Fitting a minibinder to a phage DUF6378 protein

A protein surface that mixes greasy and charged side chains poses two problems at once. A binder has to cover the hydrophobic patches closely, and it has to offer a partner to any charge that it cuts off from water. This site, on a DUF6378 domain-containing protein from an uncultured Caudovirales phage, was such a surface, with helices carrying tryptophan, isoleucine and leucine alongside lysine, arginine and aspartate.

The target sequence: MNEPGKKKSILEEAGELVAGPREDDYGPPIDDWKRTAAIWSAILGITITAEQACMCMVGVKISRQVNKPSRDNLVDAAGYLLCIEMIEEVVRNERLSKSV

The starting minibinder, 74 residues long: QSKLSTKEKIKVFFDLLEFSDNSPQVLIMGSRSEKKIKKLEKYISKLKKKFPDNEIAQKGLSETEEKLKKFLAN

A model of the two together, with the target as the first chain:
Amino acid sequence: MNEPGKKKSILEEAGELVAGPREDDYGPPIDDWKRTAAIWSAILGITITAEQACMCMVGVKISRQVNKPSRDNLVDAAGYLLCIEMIEEVVRNERLSKSV
Amino acid sequence: QSKLSTKEKIKVFFDLLEFSDNSPQVLIMGSRSEKKIKKLEKYISKLKKKFPDNEIAQKGLSETEEKLKKFLAN
Repeated sequence: MNEPGKKKSILEEAGELVAGPREDDYGPPIDDWKRTAAIWSAILGITITAEQACMCMVGVKISRQVNKPSRDNLVDAAGYLLCIEMIEEVVRNERLSKSV
Repeated sequence: QSKLSTKEKIKVFFDLLEFSDNSPQVLIMGSRSEKKIKKLEKYISKLKKKFPDNEIAQKGLSETEEKLKKFLAN
């Protein structure tokens, strides 16, 4: 898993948390981000996508890192970026599936 | 329909951020932190009380609450 003589990176840790075996237990992250975005959209009265909601939370983690550095902020931000990549993949695959 | 003005939207913005900060850490990343779980529960409840007539928000918050119950049962 980790390279010899090197600590686990924030990217490796985030990947294990977001895309590891627990995804099978809790479902894909896109479903949770879609729900969050739907809540935001309904309350704020504007259309917010799952990707946009997730990207906003990356911004929150960056802001918290500037204010009070913590490894958790970096792991969380990386995890949310991985979620964005997963969301984009699902959207692209759904688009391709419809065009077939 | 939303009853919120732009000013009211800003006022609730931080509640949404607190909800959205704790929800993915618990429900996506699997944190068992008591502090994060309690905050998630708090803000689910707070947002449900603030927007009782918002059916879409109520549905989403209730689904989040149900997922949290399942997470905690494991």

Each trial made one substitution in the parent, the best design up to that point. All structures and effects on binding were computational judgments about a modeled interface, and none was measured.

Trial 1. With Leu16Phe applied to the binder, predicted binding went down sharply. Leu16, in the binder's first helix, had nestled against the target's Trp40, Ile43 and Leu44, whereas the variant could not be placed reliably. Phenylalanine is also hydrophobic, so the trouble probably lay in the size and shape of its ring.

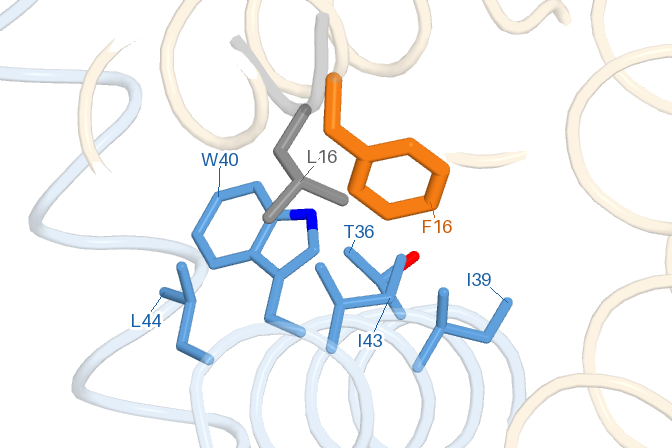
Leu16Phe, with the old side chain in gray, the new one in orange, and target residues Thr36, Ile39, Trp40, Ile43 and Leu44 in blue. Dashes in these pictures mark polar contacts in a single prediction; some don't hold up in repeat predictions, and the text doesn't count them.

Trial 2. Once Leu4His was made, the modeled interaction stayed about level, and the parent was retained. This loop leucine had only grazed the target's Ile43, and histidine found no lasting partner. The binder's Leu17 also lost contact with target Val60, at little apparent cost.

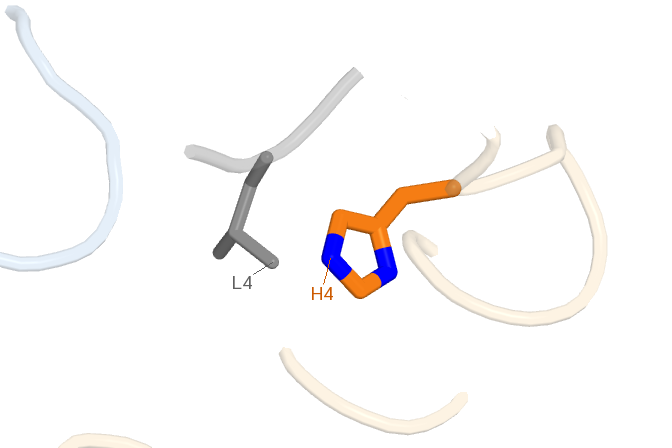
Leu4His, with the old binder laid onto the new pose and no target residue near enough to draw.

Trial 3. The modeled complex suggested that Asp21Met loosened binding. From the first helix, Asp21 had touched the target's Met57 and formed salt bridges with its Lys61 and Arg64. Methionine kept the Met57 contact and reached target Val60, but both bridges vanished, as did one from binder Glu18 to Arg64. Extra hydrophobic contact apparently could not repay the lost charge pairing.

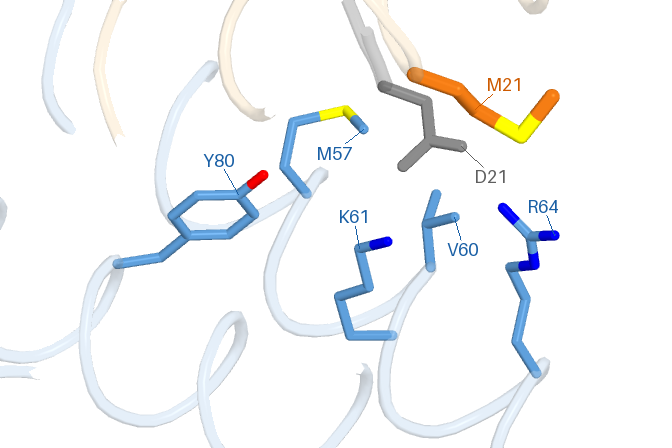
Asp21Met beside target Met57, Val60, Lys61, Arg64 and Tyr80.

Trial 4. Once Phe19His was in the sequence, predicted affinity was lower. The first-helix phenylalanine had rested on target Ile39, while the more polar histidine held no consistent contact, and neighboring Ser20 lost its hydrogen bond and packing with target Trp40. New contacts elsewhere, including a salt bridge from binder Arg32 to target Asp76, did not appear to compensate.

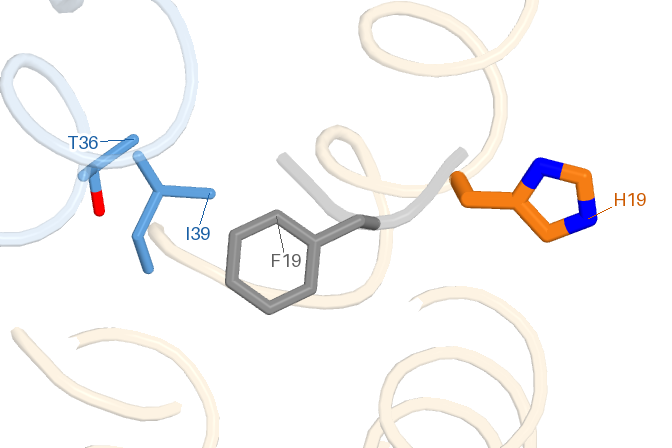
Phe19His beside target Thr36 and Ile39.

Trial 5. As for Gly30Phe, the binder was predicted to bind about as well as before, and the substitution was not kept. Where the loop glycine had no stable contact, phenylalanine reached the target's Leu17, Val18, Asp76, Gly79 and Tyr80. Nearby, the binder's Gln25 and Val26 gained contacts while its Pro24 and Ile28 lost some, so gains and losses may have canceled.

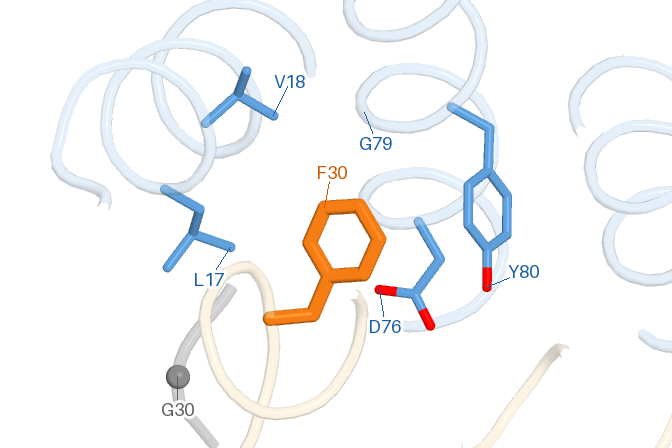
Gly30Phe among target Leu17, Val18, Asp76, Gly79 and Tyr80, with the old binder laid onto the new pose.

Trial 6. When Ser20Leu was applied, computed binding went down. Both side chains at this first-helix position lay against the target's Trp40 and Met57, and leucine added target Thr36, but it could not reproduce serine's hydrogen bond to Trp40. The binder's Leu17 and Lys67 each lost an interaction too. A small hydroxyl seemed to suit this spot better than hydrophobic bulk.

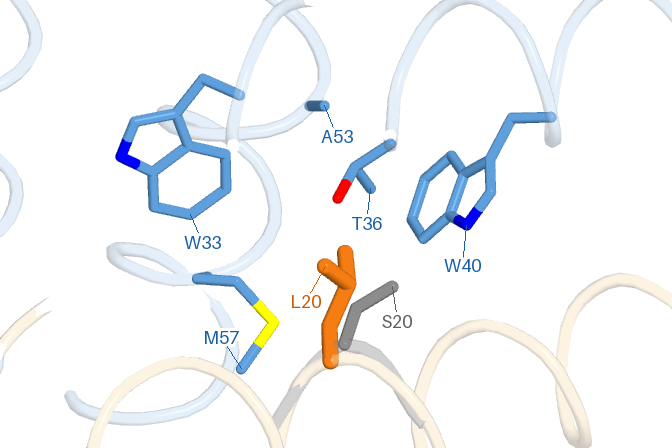
Ser20Leu with target Trp33, Thr36, Trp40, Ala53 and Met57.

Trial 7. Once Phe13Ile was made, the predicted interaction was strengthened, and this variant became the parent. Phe13, in the first helix, had made no persistent contact with the target. Isoleucine only brushed target Leu44, and binder Met29 lost contact with target Asp76. These small changes did not explain the gain.

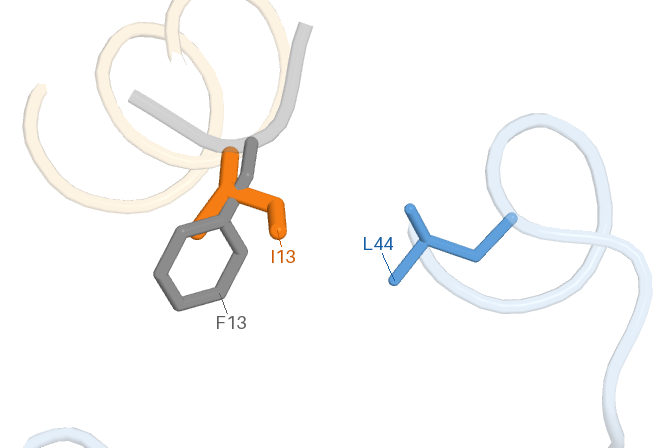
Phe13Ile beside target Leu44.

Trial 8. Modeling suggested that Leu16Lys greatly loosened binding relative to the new parent. Leucine's fit against the target's Trp40, Ile43 and Leu44 gave way to a complex with no dependable arrangement. Burying a positive charge in that hydrophobic patch would probably be costly.

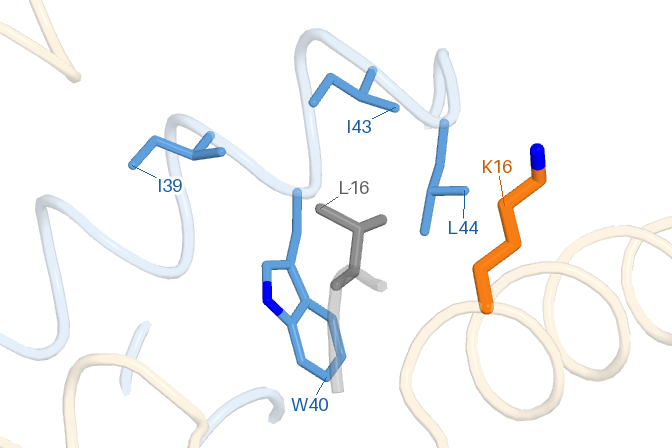
Leu16Lys laid onto the parent's pose, with target Ile39, Trp40, Ile43 and Leu44.

Trial 9. With Phe51Ala in the sequence, expected affinity was far lower. Phe51 had reached from a binder loop to target Ile43, and without the ring the binder's placement became uncertain. A methyl group was probably too short to cover Ile43, and the ring may also have supported the binder's own fold.

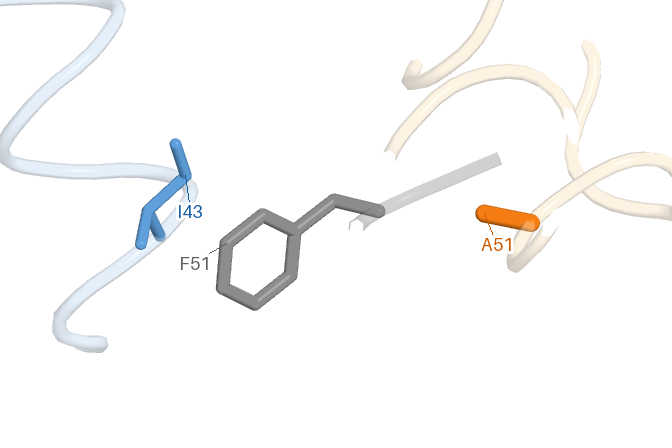
Phe51Ala laid onto the parent's pose, beside target Ile43.

Trial 10. With Gly60Asp, the binder ended up binding much worse in the prediction. Gly60, in the third helix, had lightly touched the target's Arg35 and Ile39, and the variant had no convincing pose. Aspartate might have paired with the arginine, but there was perhaps too little room, especially for a charge next to isoleucine.

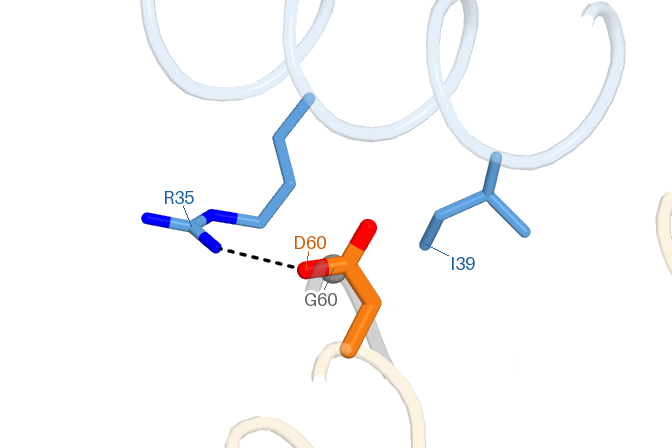
Gly60Asp beside target Arg35 and Ile39.

Trial 11. Applying Glu63Ile sent predicted binding steeply down. In the parent, this third-helix glutamate lay against target Arg35, while the isoleucine variant could not be positioned with confidence. Losing a negative charge near the arginine was a plausible cause, although the salt bridge seen in the starting design was already absent from the parent.

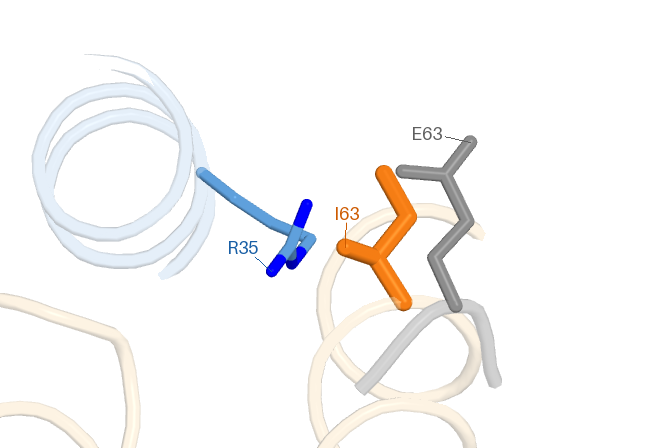
Glu63Ile laid onto the parent's pose, beside target Arg35.

Trial 12. Once Leu61Arg was made, the computed interaction was severely undermined. Leu61 had brought the third helix against target Ile39, and no reliable complex emerged with arginine. A long, charged side chain was likely a poor match for that nonpolar partner.

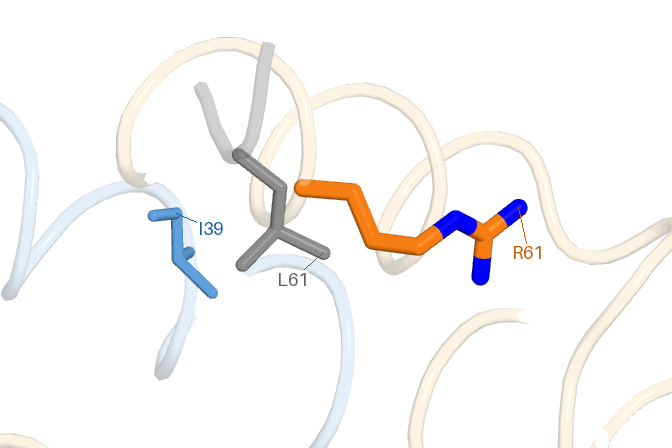
Leu61Arg laid onto the parent's pose, beside target Ile39.

Trial 13. The modeled complex indicated that Phe51Trp loosened binding greatly. Tryptophan still reached target Ile43 from the loop, and the only contact lost was between binder Gln25 and target Asp76, which hardly explained so large a drop. Together with the alanine result, this suggested a position sized for phenylalanine.

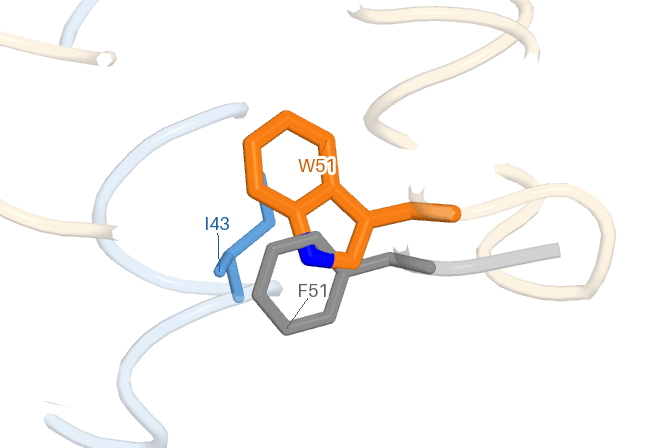
Phe51Trp beside target Ile43.

Trial 14. Once Leu27Thr was in place, predicted affinity was much lower. Leu27 had only skimmed target Tyr26, yet the variant had no well-defined pose. The contacts offered little explanation, though threonine, which favors helices less than leucine does, may have unsettled the end of the first helix.

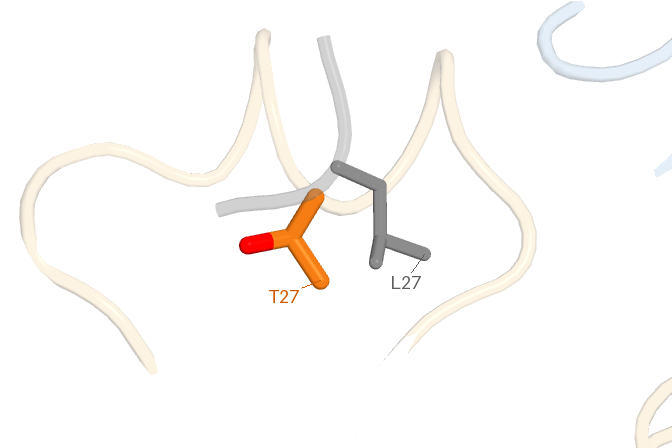
Leu27Thr, with no target residue near enough to draw.

Trial 15. As for Gln25Ile, the binder was expected to bind far worse. The first-helix glutamine had leaned on target Asp76, and with isoleucine the binding geometry became uncertain. An amide can donate hydrogen bonds to a carboxylate, so it was probably a better neighbor than a branched hydrocarbon.

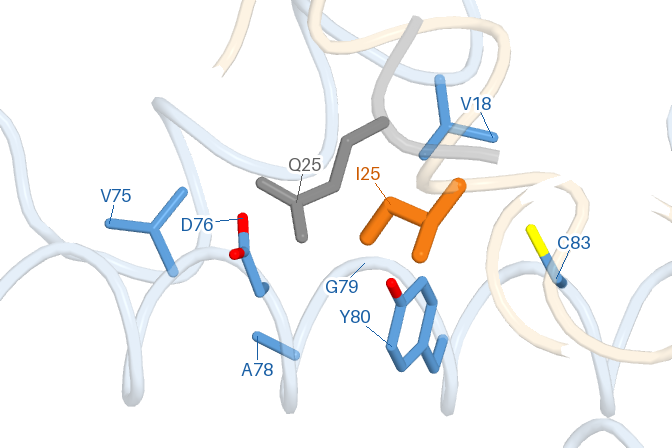
Gln25Ile laid onto the parent's pose, with target residues including Val18, Val75, Asp76 and Tyr80.

Trial 16. When Asp21Phe was applied, predicted binding fell a long way. The ring met the target's Met57, Val60 and Arg64, but gave up aspartate's salt bridges to Lys61 and Arg64 and the hydrogen bonding to target Tyr80 present in this parent. The bridge from binder Glu18 to Arg64 disappeared again. As with methionine, nonpolar contact seemed a poor exchange for this polar network.

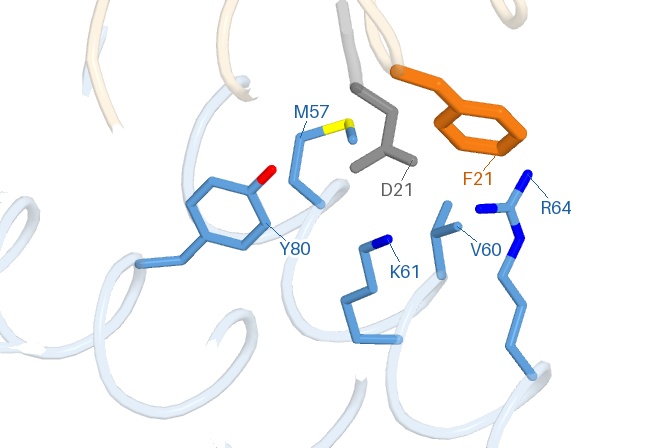
Asp21Phe with target Met57, Val60, Lys61, Arg64 and Tyr80.

Trial 17. Making Pro24Ala strengthened the modeled interaction, and the substitution joined Phe13Ile in a new parent. Alanine sat against the target's Trp33 and Tyr80, just as proline had. Next door, binder Gln25 went from packing against target Asp76 to hydrogen bonding with Asp76 and Tyr80. Proline lacks the backbone NH that helices use for hydrogen bonding, so alanine may have let the first helix settle more comfortably.

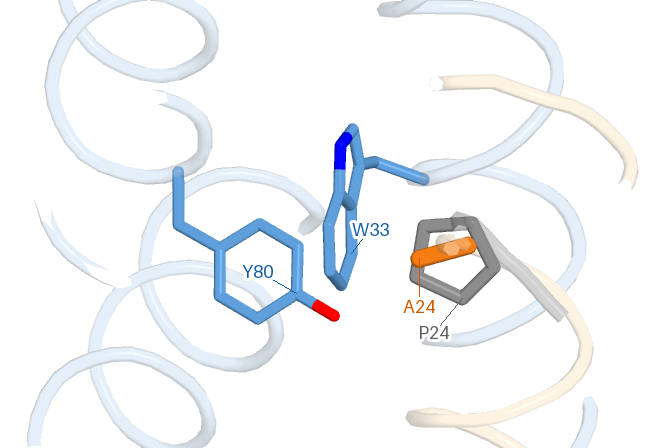
Pro24Ala beside target Trp33 and Tyr80.

Trial 18. The model suggested that Leu16His loosened binding, so the parent stood. Histidine kept contact with target Trp40 but let go of Ile43 and Leu44, and binder Ile28 parted from target Pro29. Like phenylalanine and lysine, it seemed unable to supply leucine's combination of shape and hydrophobicity.

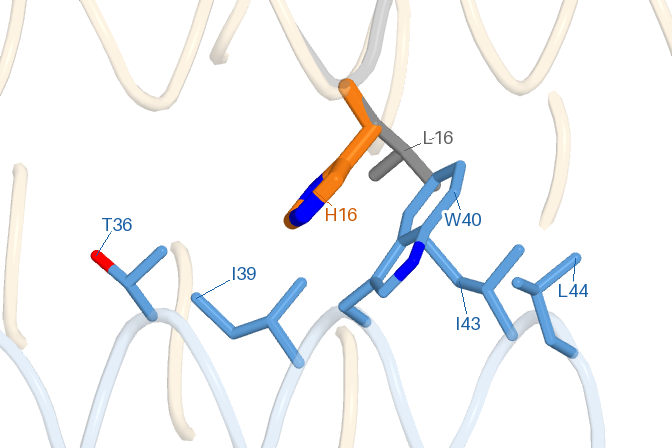
Leu16His with target Thr36, Ile39, Trp40, Ile43 and Leu44.

The best design overall came from trial 17. It carried Phe13Ile and Pro24Ala and was predicted to bind better than the starting minibinder, with a confidently modeled interface.

The final sequence: QSKLSTKEKIKVIFDLLEFSDNSAQVLIMGSRSEKKIKKLEKYISKLKKKFPDNEIAQKGLSETEEKLKKFLAN

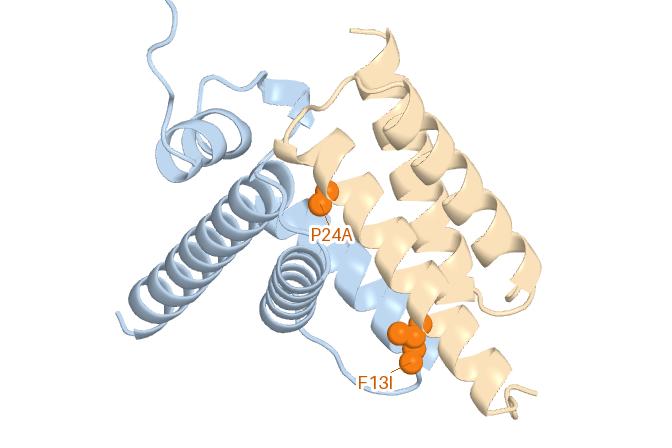
The final complex, with the target in pale blue, the binder in pale orange, and the substituted side chains Ile13 and Ala24 as orange spheres.

For this target, the predictions favored closely fitted hydrophobic side chains over its Ile39, Trp40, Ile43 and Leu44, supplied by leucine at binder positions 16 and 61 and phenylalanine at 19 and 51. They also favored specific polar partners: binder Ser20 for target Trp40, Asp21 for target Lys61 and Arg64, Gln25 for target Asp76, and Glu63 near target Arg35. Elsewhere in the binder they preferred alanine to proline at 24, isoleucine to phenylalanine at 13, and keeping Leu27 and Gly60 despite their light contacts. The changes to avoid, by the same predictions, were putting charged or polar side chains on the hydrophobic patch, resizing the residues that already fitted it, and trading salt bridges or hydrogen bonds for more hydrophobic bulk.